Designing an antibody Fv against the protease Prp

The starting design was an antibody Fv modelled against a patch of helix, strand and loop on Prp, the ribosomal processing cysteine protease of Bacillales. All structures and mutational effects described here were computed, not measured.

Target: MIIVRIFRNSHGAIQSFKVKGHAGYAKAGEDIVCAGVSVVTVGTVNSIESLTGILLDATMHDGFLSGVVPHIEDEFTSSKVQLLLESMVVMLNDVAESYGEYIQIEDVII

Starting design: VH: QVQLVQSGAEVKKPGASVKVSCKAFGYTFTKLVIHWVRQAPGQGLEWVGWISFAQGRARYAQKFQGRVTMTRDTSISTAYMELSRLRSDDTAVYYCARLPRYGLGPEDSWGQGTMVTVSS VL: DIQMTQSPSSVSASVGDRVTIACQASQYIFFYVNWYQQRPGKAPQLLIYAASNLQSGVPSRFSGSGSGTDFTLTINSLQPEDFATYYCQQHVLNTATFGGGTKLEIK

Folding the sequences together gives this model.
């Protein structure tokens, strides 16, 4: 099972996210649930850089991915980053609706 | 099209520091990320790190942590890389570059390179 | 850090030959690979981005393929200007690592 945690502040703004585990839908290399989650999450990190110039503090290794939103002075830029992260959450929820035995998404207020 | 122009060659003694500049032309630097890549004579390319103009934040390759500092001055569209406690094996051409991003297919841009020679 | 293992380290070939250069990542990197050509005394130049997309102005005799951990640069019908050093480079999560390079020499 994949566990996605979205860490939000008291105002609902995404501060970080973590993706942990393996779906177990199919064997490694054929697991479309793992592949879908990976493309959505890594693709979002790359999109944020490409569209806003903001580089998240991100790490990835087998069965784990995290991204931390840095402090962003410009409110306009910060809102674009948040929109892209919320888009990621929407796409991950779409995957979870189709494959709910293999992925769970949790909001964590911090 | 982005053009990157670097400062001139440097000759340094072991233990000294060097600061290389990279001035960007023809780009809105609010989204600019400058990578630094070095190449020792007869050797391959080695990534040193990046500096974001938007954030002023930098990230360094593990090998260079504690010896490298990257900064930028947005008013003159210039990035800097400073390498301290120089050793003879730091002798290399140091490039600044804008590297392509997945999905957008931007053109890459490389500076002309700055030769840094570290010798006794 | 992601390691990029490039092979061969050198190859001798003739004009008109087909050459294949391999690059292997230490972990799954999808298609986040670029390929560069470097002539002696010059900065590297982009050939291929996102594993398989030709950069503007790059001749169609160059092609890239692969995904995951195994990537290939192929040059069909070598031309005299193709004798240079080639590098793969990963760009996952805002980092970069280069392969060791492949020197392509005239036979």
């Amino acid at each position: 099972m994949i566990i996605v945690r979205i860490f939000r502040n008291s105002h609902g703004a995404i501060q970080s996210f973590k993706v942990k585990g393996h779906a177990g839908y199919a064997k490694a290399g054929e697991d479309i649930v793992c592949a879908g989650v990976s493309v959505v999450t890594v693709g979002t990190v790359n999109s944020i850089e490409s569209l806003t110039g903001i580089l998240l503090d991100a790490t990835m290794h087998d069965g784990f991915l995290s991204g931390v939103v840095p402090h962003i002075e410009d409110e306009f830029t910060s809102s674009k980053v948040q929109l892209l992260l919320e888009s990621m959450v929407v796409m991950l929820n779409d995957v979870a609706e189709s494959y709910g035995e293999y992925i769970q998404i949790e909001d964590v207020i911090i | 099209q982005v053009q990157l122009v670097q400062s001139g060659a440097e000759v340094k003694k072991p233990g000294a520091s060097v600061k290389v500049s990279c001035k960007a032309f023809g780009y809105t630097f609010t989204k600019l990320v400058i990578h630094w890549v070095r190449q020792a004579p007869g050797q391959g390319l080695e990534w040193v790190g990046w500096i974001s103009f938007a954030q002023g934040r930098a990230r360094y390759a593990q090998k260079f942590q504690g010896r490298v500092t990257m900064t930028r001055d947005t008013s003159i569209s210039t990035a800097y890389m400073e390498l301290s406690r120089l050793r003879s094996d730091d002798t290399a051409v140091y490039y600044c570059a804008r590297l392509p991003r997945y999905g957008l297919g931007p053109e890459d841009s490389w500076g002309q390179g700055t030769m840094v020679t570290v010798s006794s | 850090d992601i390691q990029m293992t490039q092979s061969p380290s050198s190859v001798s070939a003739s004009v008109g030959d087909r050459v294949t250069i391999a690059c292997q990542a230490s972990q799954y990197i999808f298609f986040y690979v670029n390929w560069y050509q470097q002539r002696p005394g010059k900065a590297p130049q982009l050939l291929i981005y996102a594993a398989s997309n030709l950069q503007s102005g790059v001749p169609s005799r160059f092609s890239g393929s692969g995904s995951g951990t195994d990537f290939t640069l192929t040059i069909n019908s070598l031309q005299p200007e193709d004798f240079a050093t080639y590098y793969c480079q990963q760009h996952v999560l805002n980092t970069a690592t280069f392969g060791g390079g492949t020197k392509l020499e005239i036979k």

Numbering is sequential along each chain. Binder residues are marked VH or VL, and unmarked residues belong to Prp.

VH Val33, VH Trp50 and VL Asn94 gathered around Leu55 in a target loop, while VH Ser52, VH Gln55 and VH Arg57 hydrogen-bonded to that loop's backbone. VL Leu93 lay between the helix carrying Val42 and the neighbouring strands. Farther along the helix, VH Arg101 met Asn46 and Glu49.

Round 1 tried VH Trp50→Phe/VH Gln55→Asn. The tryptophan had rested on Leu55, and the glutamine had touched Ile54 and bonded to the Leu55 backbone. The modelled interface deteriorated sharply, and the Fv could not be placed reliably. Both replacements are smaller and may have fallen short of the loop.

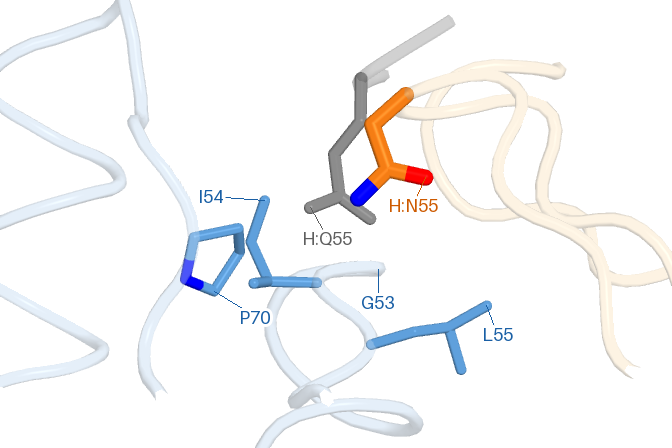
VH Gln55→Asn is shown near Ile54, Leu55 and Pro70, with the old side chain gray, the new one orange and target residues blue. Throughout, dashed lines are the polar contacts of just the one model drawn; the text goes by what most predictions agree on, which may be fewer bonds.

Round 2 introduced VH Gly56→Asn/VL His91→Lys, at two positions without lasting target contacts. Predicted affinity was much higher, and both mutations were carried forward. VL Lys91 formed a salt bridge with Glu49, whereas VH Asn56 remained unengaged. Elsewhere, VH Arg59 paired with Asp57 and VL Phe30 reached Met60. The long, positive lysine was the likelier contributor, although it was not tested alone.

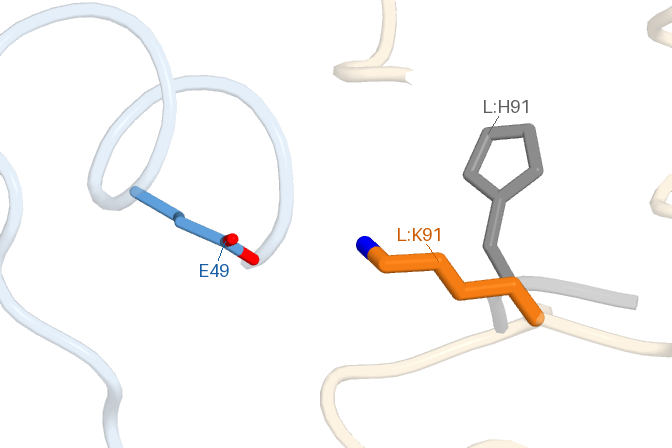
VL His91→Lys is shown beside Glu49.

In round 3, VL Tyr32→Phe/VL Lys91→Asp altered a ring lying on Val42 and the partner of Glu49. The variant was a far poorer predicted binder than the best design so far. No dependable pose emerged, but repulsion between the aspartate and Glu49 was a plausible cause.

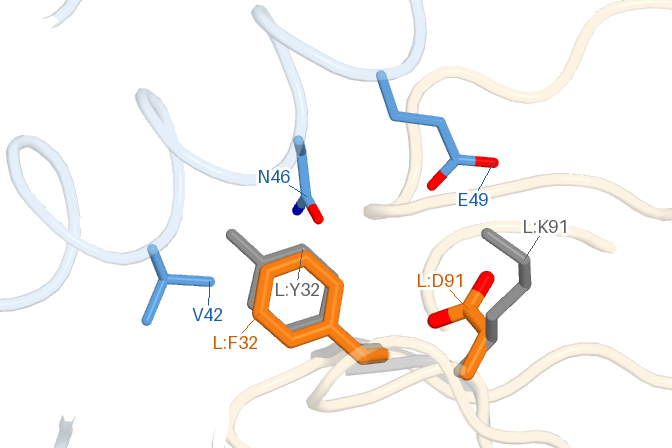
VL Tyr32→Phe/VL Lys91→Asp is laid onto the earlier pose, with Val42, Asn46 and Glu49.

Round 4 made VL Val33→Leu/VL Asn94→Thr. The valine had no stable contact, while the asparagine touched Leu55 and bonded to the Leu56 backbone. The predicted effect was positive, and the pair was kept. VL Thr94 stayed on Leu55 without the hydrogen bond, VL Leu33 did not engage Prp, and VH Ala54 settled against Gly53. Threonine's methyl group may suit the leucine, or VL Leu33 may have helped indirectly.

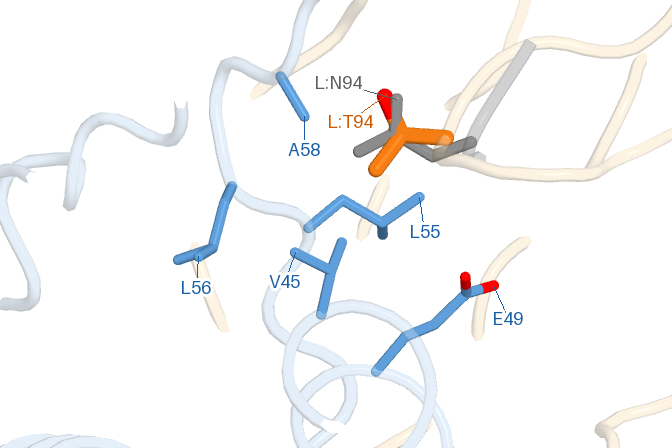
VL Asn94→Thr is shown with Leu55, Leu56 and Ala58.

Round 5 tested VH Gln55→Trp/VH Leu104→Trp. The glutamine had held Ile54 and the Leu55 backbone, and the leucine had lain against Ser50 and Leu51. Predicted affinity was far lower, with no trustworthy placement of the Fv. One or both bulky indoles may have lacked room.

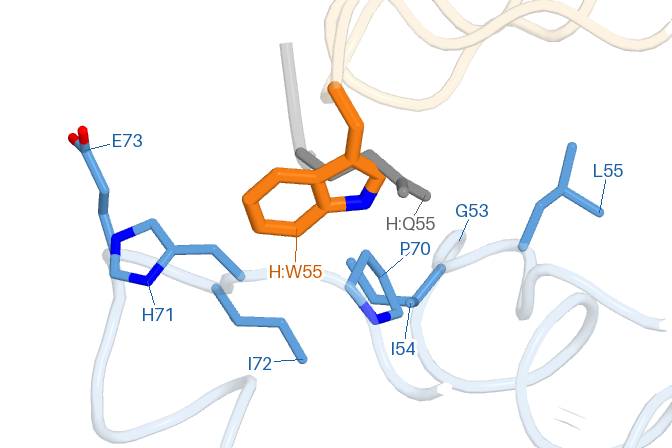
VH Gln55→Trp is shown near Ile54, Leu55, Pro70 and His71.

Round 6 applied VL Lys91→His/VL Thr94→Asn, restoring the starting residues opposite Glu49 and Leu55. The modelled interface deteriorated greatly. Histidine made a hydrogen bond to Glu49 in place of the salt bridge, and asparagine regained its bond to Leu56. VL Val92 lost a backbone bond to Asn46, and VH Val33 left Gly53. Hydrogen bonding apparently could not replace the charge pair, though either reversion could have contributed.

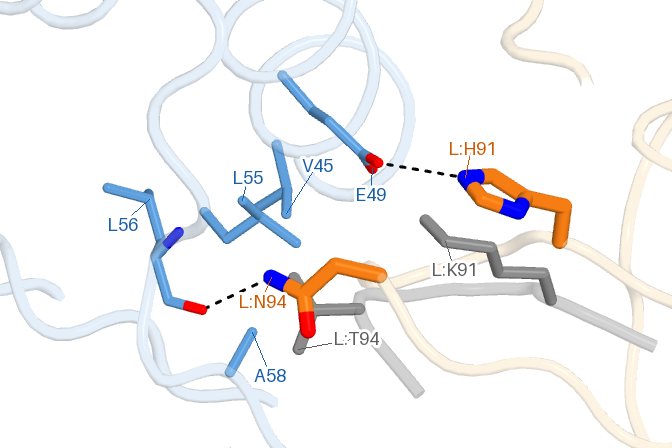
VL Lys91→His/VL Thr94→Asn is shown with Glu49, Leu55 and Leu56.

In round 7, VH Gln55→Ile/VL Tyr32→Asn replaced the glutamine bonded to Leu55 and a tyrosine that covered Val42 and hydrogen-bonded to Asn46. The predicted effect was strongly negative. Isoleucine touched Ile54 and Pro70 but had no polar group for the backbone, and asparagine only grazed Asn46. Each old residue had combined packing with a hydrogen bond, which probably mattered.

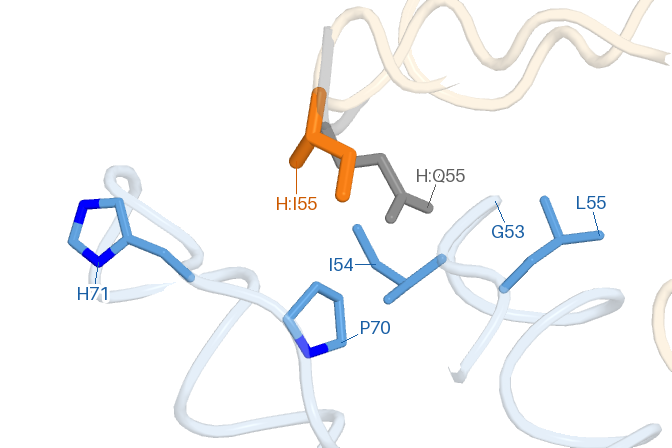
VH Gln55→Ile is shown with Ile54, Leu55 and Pro70.

Round 8 changed two neighbours of Leu55 through VH Trp50→Tyr/VL Thr94→Val. The result was a poorer predicted binder. Both new residues still met Leu55, but contacts with Gly53 and Thr59 disappeared, as did the backbone bond made by VH Arg57. Even conservative replacements may have shifted how the Fv sat.

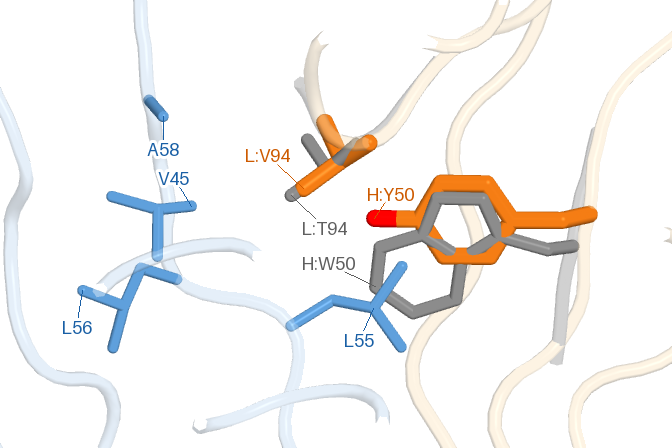
VH Trp50→Tyr/VL Thr94→Val is shown with Val45, Leu55 and Ala58.

Round 9 combined VH Trp50→Phe/VL Tyr32→Thr, exchanging the ring on Leu55 and the ring on Val42 and Asn46. Predicted affinity fell steeply. Phenylalanine retained the Leu55 contact, whereas threonine made no lasting contact. A new touch between VH Tyr102 and Gly43 did not compensate. As in round 7, a short residue at VL 32 seemed unable to cover the helix.

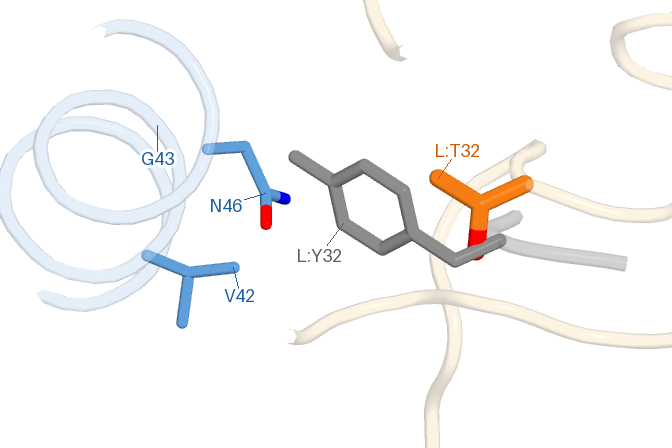
VL Tyr32→Thr is shown with Val42, Gly43 and Asn46.

Round 10 brought VH Arg57→Tyr/VL Leu93→Ile. The arginine had engaged Asp57, Pro70 and the Leu55 backbone, and the leucine had nestled among Val42, Val45, Ala58, Thr59, Met60 and Leu65. The modelled interface deteriorated. Tyrosine merely brushed Leu55 and Asp57, and isoleucine kept only Val45 and Met60. Branching nearer the backbone probably fitted this largely hydrophobic pocket less well.

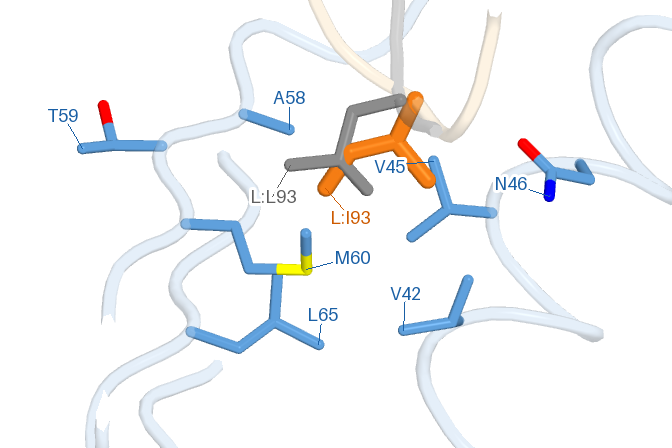
VL Leu93→Ile is shown among Val42, Val45, Met60 and Leu65.

In round 11, VH Ser52→Leu/VH Arg101→Thr replaced residues bonded to the backbones of Gly53 and Ser50, respectively. This gave a much poorer predicted binder, whose position on Prp was uncertain. A leucine side chain cannot hydrogen-bond and may have crowded the loop, while threonine lacks arginine's reach.

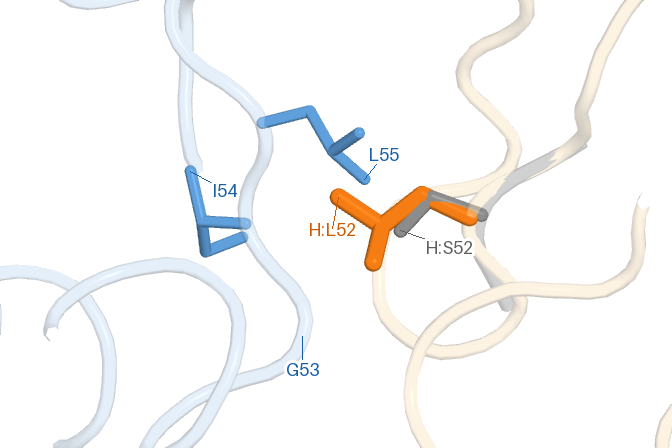
VH Ser52→Leu is laid onto the earlier pose, beside Gly53, Ile54 and Leu55.

Round 12 examined VH Leu104→Arg/VL Phe30→Leu. The leucine had touched Ser50 and Leu51, and the phenylalanine Ser38 and Met60. Predicted affinity was essentially unchanged, and the pair was not kept. Arginine still leaned on Leu51, and the new leucine met Ser38 and Val42. Both sites seemed to accept other side chains with enough hydrocarbon surface.

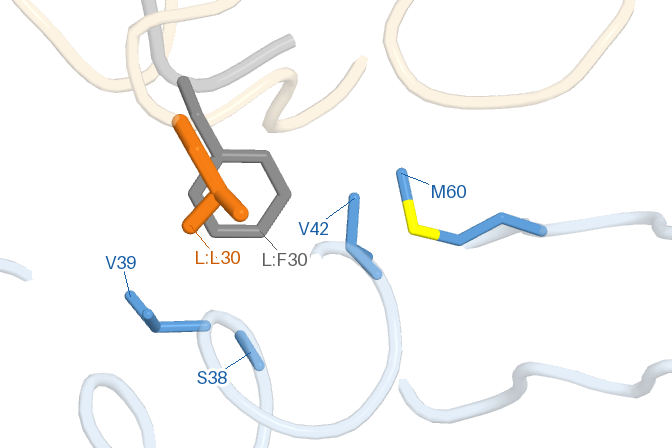
VL Phe30→Leu is shown with Ser38, Val42 and Met60.

Round 13 tried VL Lys91→Arg/VL Thr94→Asn at the contacts with Glu49 and Leu55. The predicted effect was negative. Arginine preserved the salt bridge and VH Arg101 also paired with Glu49, but contacts with Gly53, Ser50 and Thr59 were lost. This variant differed from that of round 6 only at VL 91, and its milder setback suggested that a positive charge there was useful. The remaining deficit could have come from either mutation.

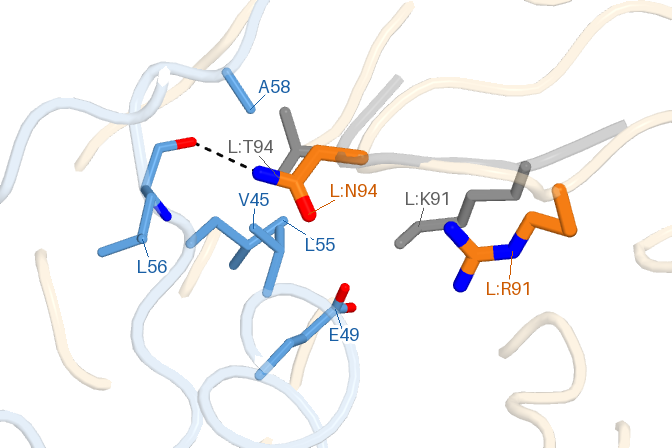
VL Lys91→Arg/VL Thr94→Asn is shown with Glu49, Leu55 and Leu56.

Round 14 made VH Ala54→Lys/VH Arg101→Gly, where alanine had touched Gly53 and arginine had bonded to the Ser50 backbone. Predicted affinity was lower. Lysine reached Ile54 and Thr77 and formed a salt bridge with Asp74, but glycine offered no contact, and VH Tyr102 and VH Leu104 both let go of Ser50. A more flexible CDR-H3 loop may have cost more than the new salt bridge supplied.

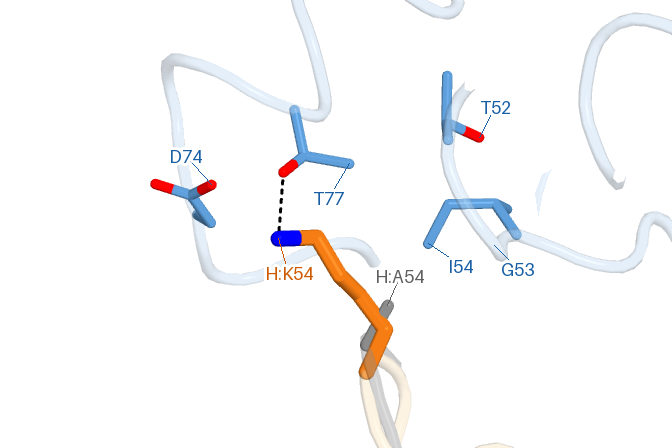
VH Ala54→Lys is shown with Ile54, Asp74 and Thr77.

In round 15, VL Lys91→Asp/VL Thr94→Gly again varied the partners of Glu49 and Leu55. The modelled interface deteriorated severely, leaving no reliable pose. As in round 3, like charges probably repelled each other, and glycine also left no side chain for Leu55.

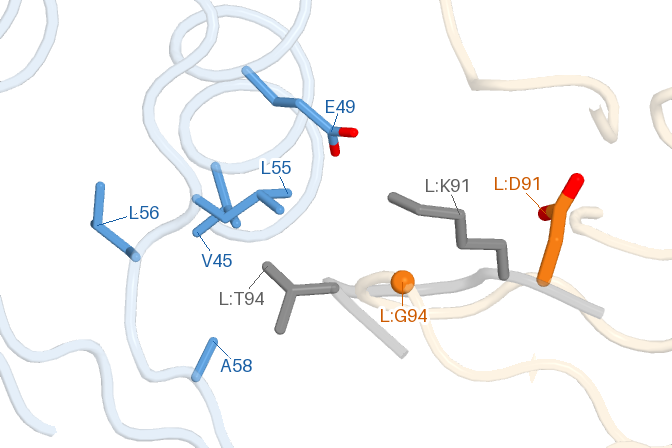
VL Lys91→Asp/VL Thr94→Gly is shown with Val45, Glu49 and Leu55.

Round 16 tested VH Ser52→Asn/VL Tyr28→Phe. The serine had bonded to the Gly53 backbone, while the tyrosine only skimmed Met60. The predicted effect was strongly negative. Phenylalanine skimmed Met60 likewise, but asparagine lost the hydrogen bond, VH Val33 left Gly53, and VH Lys31 no longer rested on Leu51 and Thr52. The pattern suggested that VH 52 had little room for a larger residue, even a polar one.

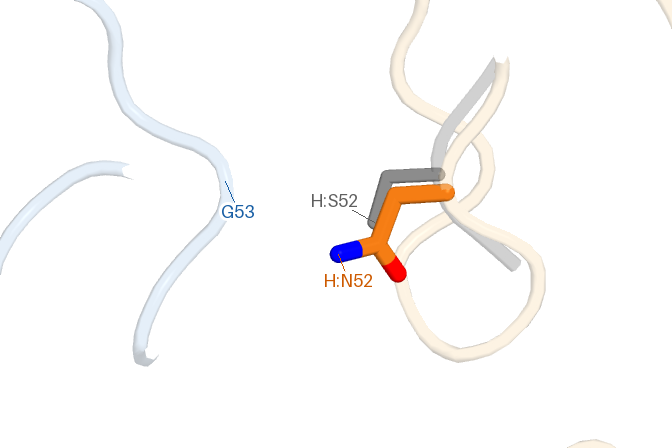
VH Ser52→Asn is shown beside Gly53, with the old binder laid onto the new pose.

Round 17 introduced VH Arg59→Phe/VL Phe30→Pro. The arginine had paired with Asp57, and the phenylalanine had lain on Ser38 and Met60. Predicted affinity dropped a long way, and the complex could not be modelled with confidence. Removal of the salt bridge or distortion of CDR-L1 by proline could have been responsible.

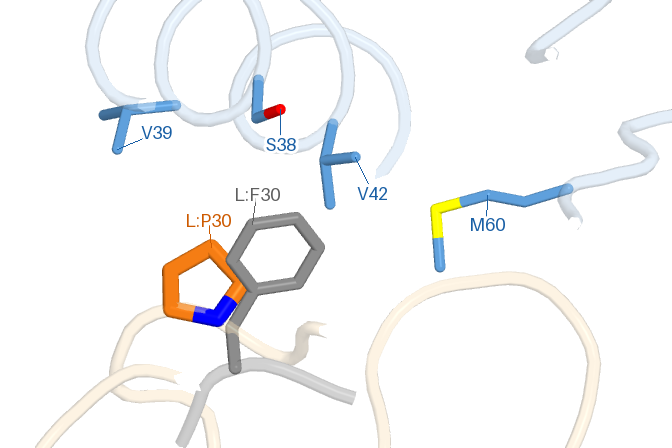
VL Phe30→Pro is shown with Ser38, Val39 and Met60.

Round 18 applied VH Arg57→Ser/VH Tyr102→Gln. The arginine had contacted Leu55, Asp57 and Pro70, and the tyrosine had bonded to Ser50 through its own backbone. The modelled interface improved, and both mutations were kept. Glutamine preserved the backbone bond and added packing against Asn46, while serine made no lasting contact. The glutamine may have supplied the gain, but the contacts did not explain why the arginine could be spared.

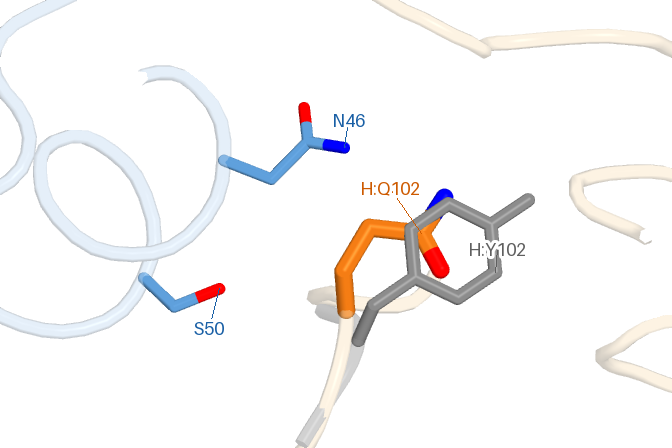
VH Tyr102→Gln is shown with Asn46 and Ser50.

The round 18 variant was the best overall, a far better predicted binder than the start, with a confidently modelled interface. It carried VH Gly56→Asn/VH Arg57→Ser/VH Tyr102→Gln and VL Val33→Leu/VL His91→Lys/VL Asn94→Thr.

Final design: VH: QVQLVQSGAEVKKPGASVKVSCKAFGYTFTKLVIHWVRQAPGQGLEWVGWISFAQNSARYAQKFQGRVTMTRDTSISTAYMELSRLRSDDTAVYYCARLPRQGLGPEDSWGQGTMVTVSS VL: DIQMTQSPSSVSASVGDRVTIACQASQYIFFYLNWYQQRPGKAPQLLIYAASNLQSGVPSRFSGSGSGTDFTLTINSLQPEDFATYYCQQKVLTTATFGGGTKLEIK

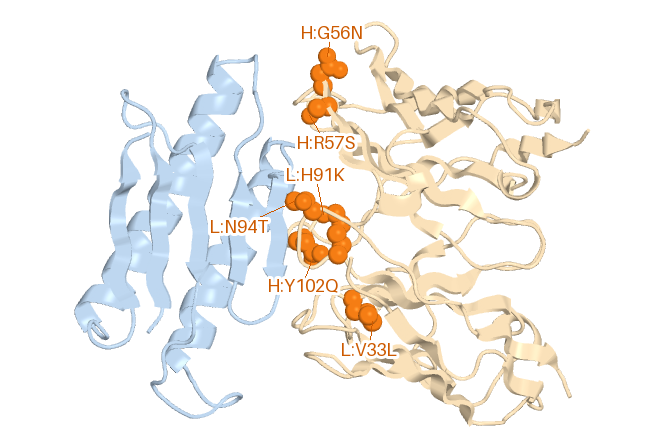
The final complex is shown with Prp pale blue, the Fv pale orange and side chains that differ from the start as orange spheres.

Because mutations came in pairs, preferences at single positions remained inferences. Along the target helix, the predictions favored a positive charge at VL 91, preferably lysine, facing Glu49, a tyrosine at VL 32 over Val42, and a leucine at VL 93 filling the pocket between helix and strands. Around Leu55 they favored VH Trp50 and VL Thr94 for packing, with small VH Ser52 and longer VH Gln55 hydrogen-bonding to the loop backbone. VH Arg59 opposite Asp57 and VH Gln102 against Asn46 completed the preferred surface.

VH 57, VH 104 and VL 30 allowed some variation. The predictions argued against an acid near Glu49, short side chains at VL 32, added bulk at VH 52 or VH 55, and glycine or proline in place of contacting loop residues. Overall they favored a binder that covers Prp's hydrophobic patches, satisfies its exposed loop backbone and meets Glu49 with an opposite charge.